Nanobody design against a bacterial polymerase nucleotidyl transferase domain-containing protein

The binder covers a surface of this protein where helices, strands and loops meet, with acidic side chains lying beside hydrophobic patches. All structures and binding outcomes here are computed, and none has been tested by experiment.

Target sequence, possibly one domain of the full protein: MAKRKVKAAIEFLERCLKEGGVTPSRIILFGSQAKGKATKESDIDVVIISEDFRNKDILQRAAMTKDAEVRTLKKFMIPLDIVTLTPEENNTSLITAYTQDADVVSAK

Starting nanobody, numbered sequentially rather than by an antibody scheme: EVQLVESGGGLVQPGGSLRLSCVGSGRTISIFKMGWYRQAPGQEPEFLARIGRSGLTFYADSVKGRFTISRDLAKSTVYLQMDYLKPEDTAVYYCNASLILLGERAWGQGTQVTVSS

Predicted starting complex, target first:
């Protein structure tokens, strides 16, 4: 999977999120795509960090991002695996360790 | 850790249908990407279908239109509905759960599907 196509998909995802009322503070690519080990069937593994997820449970967050996920899949034909975090959740030592190797696609 | 148990396999005639079930325990399955794979003797495992955390589904071309993945979060269960079964669908079918952010992945023990007249 070409890294340029993956980055374009994430940038499109960000645009769709904003159109849908979710403003990411960071979007972090991780997993096999980030490590250059992706296959034809690999997902794009991303963490979306946003204050908009505060006081939202997992199902509510999935609903908030689903349109952007569907539109990105339709355009790029690459499935996404989306994790949603608040900035506070991202600051835990376990999550922080996991995201340190990741590519940051969106900065404030 | 999440634990997965498959069921619903068996012997079925060509053209028949089966519904496989995968019951998850230990962790809520809503946090996992869930999927189905199969492996016939002497072959590499084959991806069939996956259902993401949002409920969005994705299928391998070999089974698109015949197989349907779904889930019931209240029952902690993922299903694979298999229609128009063919002898080449004969395999052990495995359920998979993945939470790659935390490095957690689980497989069930498998359930045998045999399509034969």
């Amino acid at each position: 999977m070409a890294k340029r196509k993956v980055k374009a998909a994430i940038e499109f995802l960000e645009r769709c999120l904003k159109e849908g009322g979710v403003t990411p503070s960071r979007i972090i690519l991780f997993g096999s795509q980030a490590k250059g080990k992706a296959t034809k069937e690999s997902d794009i593994d991303v963490v979306i960090i946003s204050e908009d997820f505060r006081n939202k449970d997992i199902l509510q967050r999935a609903a908030m991002t689903k349109d952007a996920e569907v539109r990105t899949l339709k355009k790029f034909m690459i499935p996404l695996d989306i994790v949603t975090l608040t900035p506070e959740e991202n600051n835990t030592s376990l999550i922080t360790a996991y995201t340190q190797d990741a590519d940051v696609v969106s900065a404030k | 850790e999440v634990q997965l148990v498959e069921s619903g396999g068996g012997l079925v005639q060509p053209g028949g249908s089966l519904r496989l079930s995968c019951v998850g325990s230990g962790r809520t399955i809503s946090i996992f990407k869930m999927g189905w794979y199969r492996q016939a003797p002497g072959q590499e495992p084959e991806f069939l279908a996956r259902i993401g955390r949002s409920g969005l589904t994705f299928y391998a071309d070999s089974v698109k239109g015949r197989f349907t993945i779904s889930r019931d979060l209240a029952k902690s269960t993922v299903y694979l509905q298999m229609d128009y079964l063919k002898p080449e669908d004969t395999a052990v079918y495995y359920c998979n759960a993945s939470l790659i952010l935390l490095g957690e992945r689980a497989w069930g023990q498998g359930t045998q599907v045999t399509v034969s007249s």

At the start, the binder's Lys33, Arg50 and Arg53 face the target's Asp43 and Asp81. CDR2 also lies along the target helix carrying Lys66 and Glu69, while CDR1 touches Ile58 and CDR3 reaches Phe30, Val83 and Tyr98. Each variant is compared with its parent, the best design up to that point.

The takeaway for R50I/R53G/L102I is that predicted binding deteriorates sharply. In the parent, CDR2's Arg50 pairs with the target's Asp43 and hydrogen-bonds to the Glu41 backbone, Arg53 pairs with Asp81, and CDR3's Leu102 rests on Leu94 and Tyr98. The variant cannot be placed reliably, plausibly because it gives up positive charge facing an acidic patch.

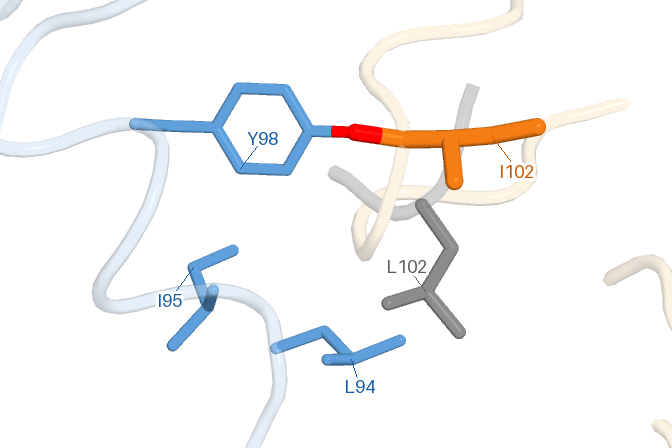
L102I near the target's Leu94, Ile95 and Tyr98, with the old side chain gray, the new one orange and target residues blue. These views use one predicted model apiece and draw its polar contacts as dashes; the description keeps to bonds found in a majority of the models.

Per the model, R50N/F58I/G103V probably lowers affinity a great deal. Asparagine is too short and lacks the charge to replace Arg50 at the target's Asp43. CDR2's Phe58 lies against the target's Pro79 in the parent, and CDR3's Gly103 has no lasting contact. No dependable pose emerges, and the repeated loss of Arg50 is the leading suspect.

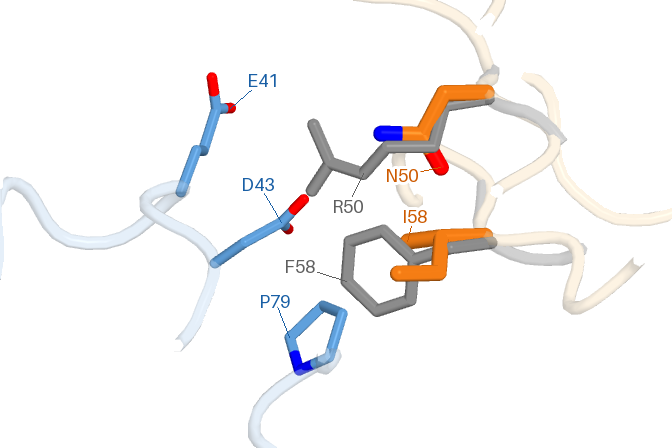
R50N/F58I laid onto the parent's pose, beside the target's Glu41, Asp43 and Pro79.

R53I/L56V/F58V: predicted binding improves over the parent. Ile53 trades the salt bridge with the target's Asp81 for hydrophobic contact with Ile58. Position 56 moves from the target's Glu69, Val70 and Leu73 to Lys66 and Glu69, and Val58 still meets Pro79. Smaller side chains may let CDR2 settle more closely, though no single mutation can be credited. This variant becomes the parent.

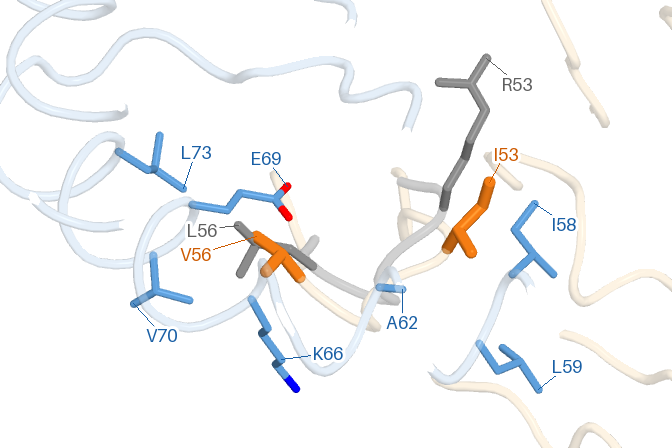
L56V and R53I with the target's Ile58, Lys66, Glu69, Val70 and Leu73.

With S30A/K33R/S54Q, the binder likely ranks far below the parent, and its placement is uncertain. In the parent, CDR1's Ser30 touches the target's Leu59, and Lys33 bridges Asp43 and Asp81. CDR2's Ser54 nestles against Ala62 and Lys66, hydrogen-bonding to Glu69 and, through its backbone, to Lys66. Arginine keeps the charge at 33, so the added bulk there or at 54 may be the difficulty.

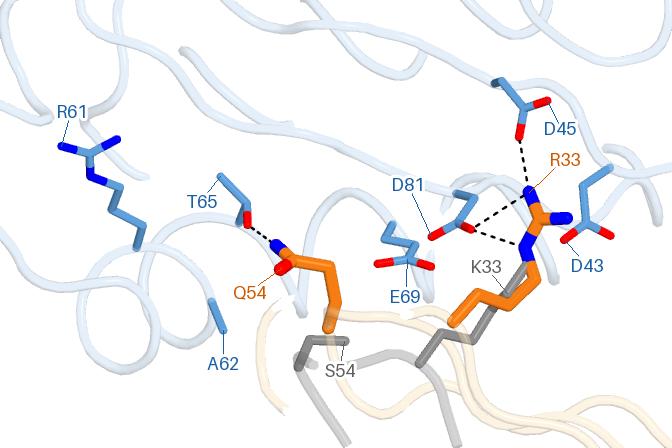
S54Q and K33R among the target's Asp43, Ala62, Thr65, Glu69 and Asp81.

For S30A/S54Q/R105D, the upshot is much weaker predicted binding, with no trustworthy pose. Lys33 is intact this time, so its replacement is not needed for such a drop. The binder's Arg105 in CDR3 has no regular contact to lose, although reversing its charge could be unfavorable near an acidic surface.

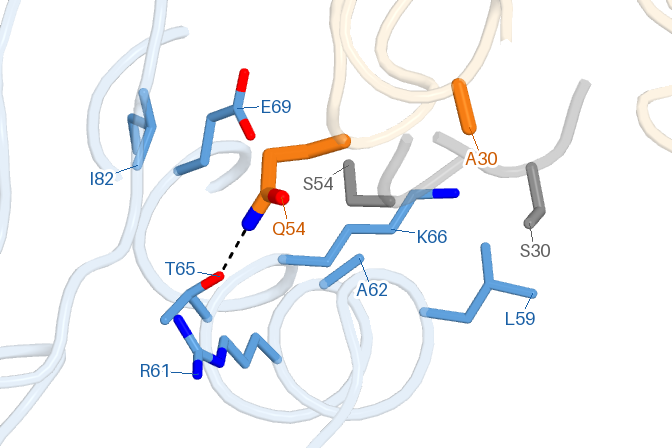
S54Q and S30A near the target's Leu59, Ala62, Lys66 and Glu69.

The model suggests that T28S/G52S/S54Q greatly lowers affinity. Neither Thr28 in CDR1 nor Gly52 in CDR2 holds a steady contact in the parent, and the variant finds no clear position. Suspicion falls on exchanging Ser54, with its hydrogen bond to the target's Glu69, for a longer side chain in this version of the loop.

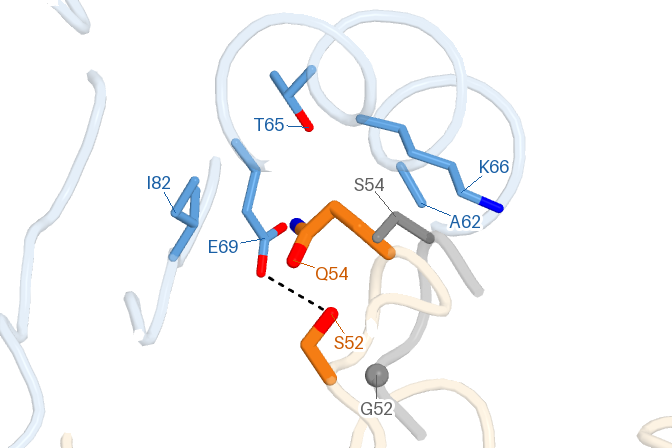
S54Q and G52S beside the target's Ala62, Thr65, Lys66, Glu69 and Ile82.

T28S/S54Q/G103R: computed binding falls far behind the parent. The binder's Gly103 only grazes the target's Tyr98, so Ser54 is again the main contact residue replaced, and again the pose is unresolved. S54Q has now fared badly with several sets of companions, always with Ile53 next door.

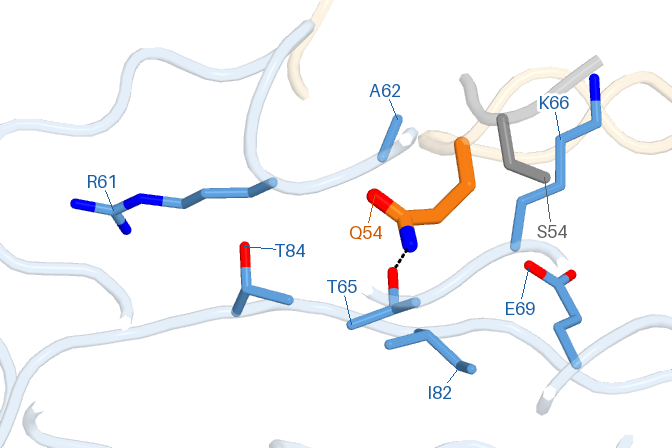
S54Q with the target's Arg61, Ala62, Thr65, Lys66, Glu69 and Ile82.

With S30I/I53L/S54M, the binder is expected to rank well below the parent, by a large margin. The mutations alter the residues facing the target's Leu59, Ile58 and the helix around Lys66, and no reliable complex results. Methionine cannot reproduce the serine hydroxyl's bond to Glu69, which may outweigh any added hydrophobic contact.

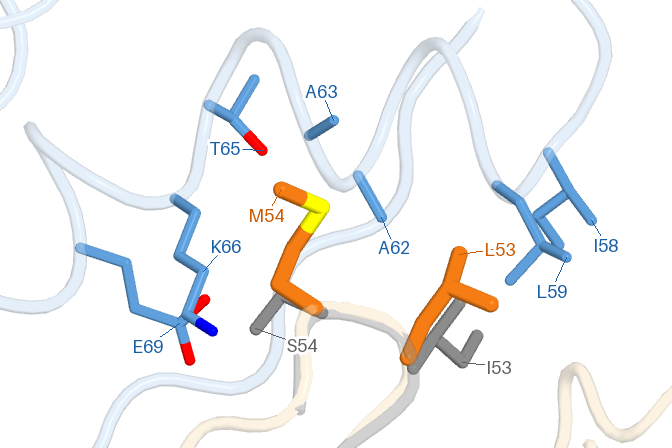
S54M/I53L superimposed on the parent's pose, near the target's Ile58, Ala62, Lys66 and Glu69.

The takeaway for S54T/I100P/L101I is that predicted binding deteriorates. In the parent's CDR3, Ile100 leans on the target's Phe30 and makes a backbone hydrogen bond to Tyr98, while Leu101 sits among Phe30, Val83, Ile95 and Tyr98. Threonine keeps a hydroxyl at 54, but proline restricts the backbone and may distort CDR3. The pose is too uncertain to check this.

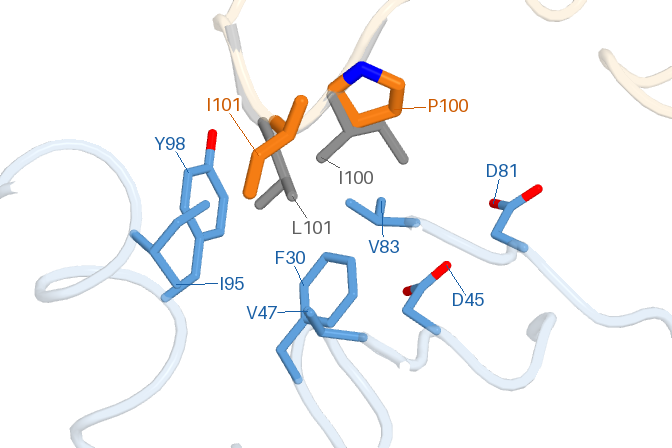
L101I/I100P laid onto the parent's pose, with the target's Phe30, Val83, Ile95 and Tyr98.

Per the model, I53R/S54Q/L101I probably boosts affinity. The restored Arg53 leaves the target's Ile58, regains the Asp81 salt bridge and hydrogen-bonds to the Ile82 backbone. Gln54 gives up serine's hydrogen bonds but also bonds to that backbone, while lying against Ala62, Lys66 and Ile82. Ile101 keeps only Phe30 and Val83, and the binder's Ser30 loses its hold on Leu59.

Glutamine at 54 therefore seems to depend on its context, most plausibly on Arg53 helping to fix the loop against the target's strand, although L101I arrives with it. All three mutations are carried forward.

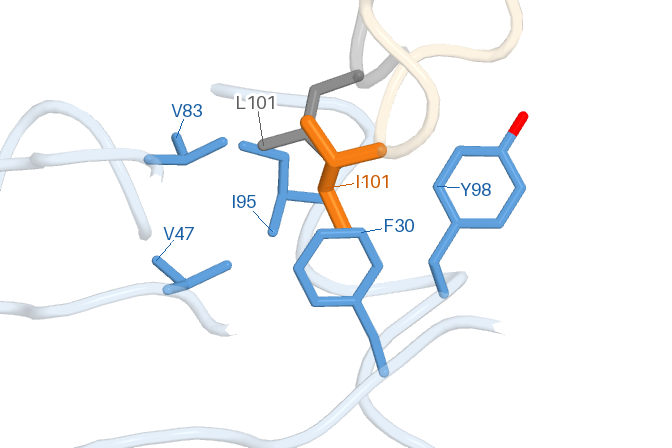
L101I among the target's Phe30, Val47, Val83, Ile95 and Tyr98.

L99Y/I101L/L102R: predicted binding deteriorates versus the parent. In CDR3, Tyr99 makes a new contact with the target's Val83, and Leu101 adds Val47 to Phe30 and Val83. Arg102 loses leucine's contact with Ile95 and makes a backbone hydrogen bond to Tyr98 instead. A charge may suit this hydrophobic edge poorly, but its effect is not separated from that of the bulky tyrosine.

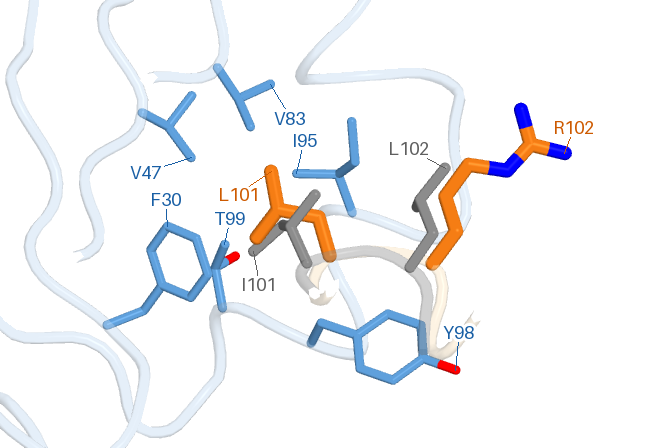
I101L and L102R near the target's Phe30, Val47, Val83, Ile95 and Tyr98.

With S30K/I31Y/L102P, the binder likely ranks far below the parent and has no well-defined pose. In the parent, Ser30 brushes the target's Ile58 and Leu59, Ile31 rests on Ile58, and Leu102 on Ile95. Larger CDR1 side chains could crowd the helix, and proline could bend CDR3 away from its hydrophobic patch.

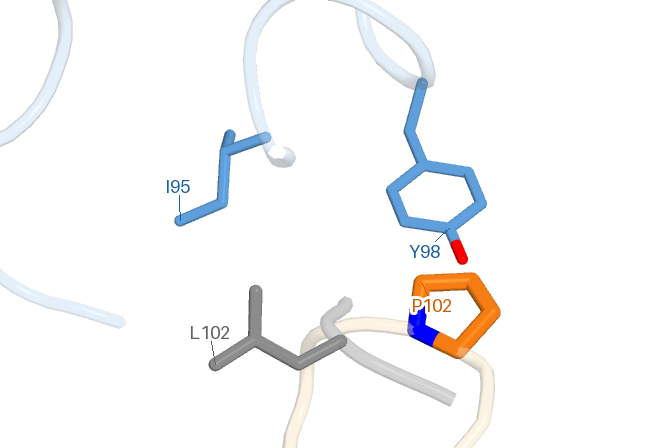
L102P overlaid on the parent's pose, beside the target's Ile95 and Tyr98.

For S30A/G52S/I101L, the upshot is that predicted binding improves. Ala30 skims the target's Ile58 and Leu59 just as serine does. Ser52 adds a hydrogen bond to Glu69 where glycine offers none, and Leu101 reaches Val47 and Tyr98 as well as Phe30 and Val83. Gln54 shifts its side-chain contact from Ile82 to Glu69, Arg50 loses a bond to the target's Leu80 backbone, and the binder's framework Leu73 leaves Leu59.

The new hydroxyl and fuller CDR3 packing are plausible sources of the gain. Each of these mutations also appears in an earlier losing variant, which shows how much companions matter. This variant is the new parent.

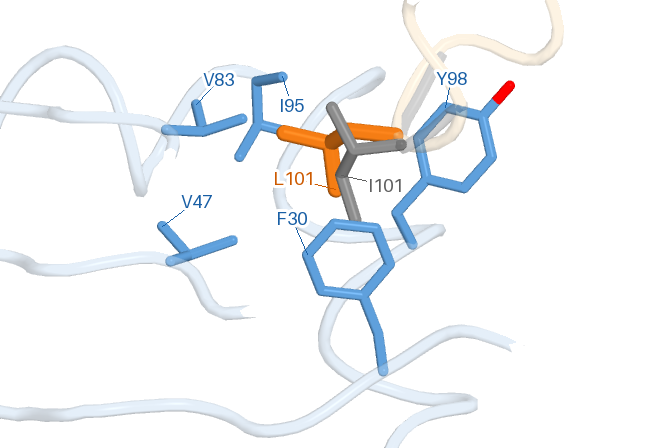
I101L with the target's Phe30, Val47, Val83, Ile95 and Tyr98.

According to the model, G55S/I100F/L102Q probably lowers affinity sharply. Ser55 in CDR2 hardly meets the target's Lys66, like the glycine before it. Phe100 spreads beyond Phe30 onto Asp45, Val46, Val47 and Val83, and Gln102 moves from Tyr98 to Ile95. The whole pose shifts: Leu101 loses Val83, and Gln54 exchanges its Glu69 contact and Ile82 backbone bond for a bond to Thr65. Despite some other small gains, the large ring seems to win its contacts by displacing better ones.

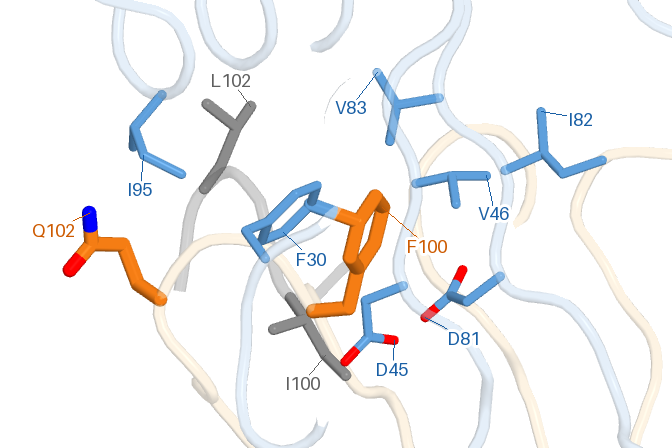
I100F and L102Q near the target's Phe30, Asp45, Val46, Val83 and Ile95.

R50Q/S52Q/I100V: computed binding drops steeply versus the parent, and the complex cannot be modelled with confidence. Glutamine cannot form Arg50's salt bridge with the target's Asp43, and at 52 it may be too long to bond to Glu69 as serine does. Valine offers Phe30 less surface than Ile100. The result again fits a need for Arg50.

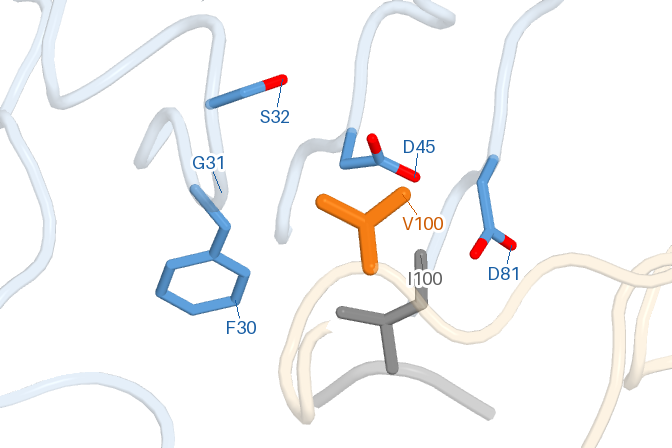
I100V beside the target's Phe30, Gly31, Ser32, Asp45 and Asp81.

With R53Y/I100V/L101M, the binder is predicted to rank far below the parent, with no settled pose. Tyrosine removes Arg53's charge from the target's Asp81 and probably its bond to the Ile82 backbone, support that Gln54 may rely on. The CDR3 mutations also alter the fit around Phe30, so the cause remains open.

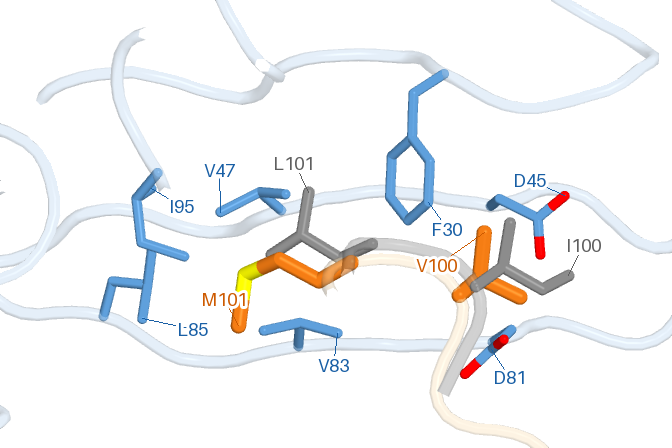
L101M/I100V laid onto the parent's pose, among the target's Phe30, Val47, Val83 and Ile95.

The takeaway for I31L/I100R/L101I is that predicted binding holds about steady. Leu31 keeps the target's Ile58, which Ala30 now also contacts. Arg100 stays on Phe30 while adding a salt bridge with Asp45 and a backbone hydrogen bond to Tyr98, and Ile101 swaps Val47 for Ile95. The contacts do not explain why these additions bring no net gain, and the parent is retained.

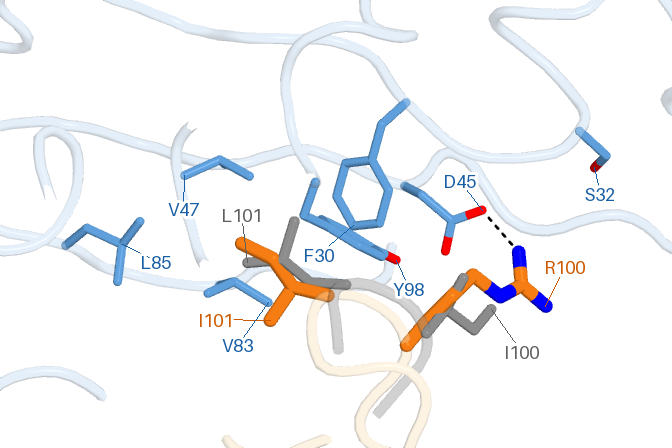
L101I and I100R with the target's Phe30, Asp45, Val47, Val83 and Tyr98.

The best design overall differs from the start by S30A/G52S/S54Q/L56V/F58V. Its predicted binding is far better than that of the starting nanobody, and its modelled interface is moderately confident.

Final sequence: EVQLVESGGGLVQPGGSLRLSCVGSGRTIAIFKMGWYRQAPGQEPEFLARISRQGVTVYADSVKGRFTISRDLAKSTVYLQMDYLKPEDTAVYYCNASLILLGERAWGQGTQVTVSS

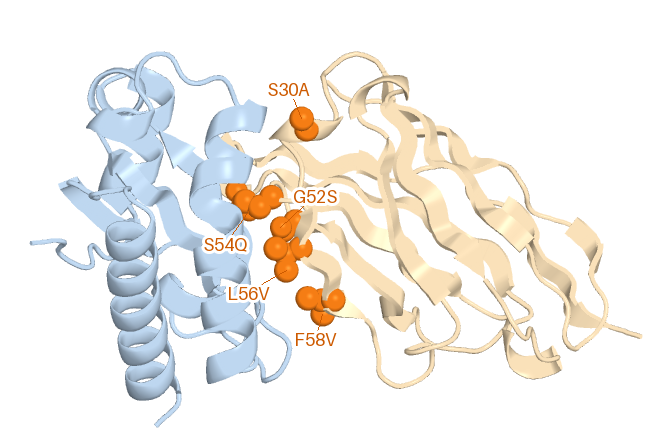
The whole final complex, with the target pale blue, the binder pale orange and side chains that differ from the start shown as orange spheres.

The predictions favor a binder that meets the target's Asp43 and Asp81 with positive charge, from Lys33, Arg50 and Arg53. Every variant replacing Arg50 fares far worse. Isoleucine can serve at 53 beside Ser54, but Gln54 does well only beside Arg53, where both bond to the target's Ile82 backbone. The rest of CDR2 appears to suit compact side chains: serine at 52 for Glu69, valine at 56 against the helix, and valine at 58 against Pro79.

Elsewhere the predictions favor medium aliphatic side chains, with isoleucine or leucine at 31 for the target's Ile58, the same at 101 for Phe30 and Val83, and leucine at 102 near Ile95 and Tyr98. Position 100 takes isoleucine, or an arginine that reaches Asp45. They disfavor removing Arg50, placing proline or large aromatic rings in CDR3, and making 102 polar. Since every mutation is tried in company, these preferences are inferences, and neighboring positions are best judged together.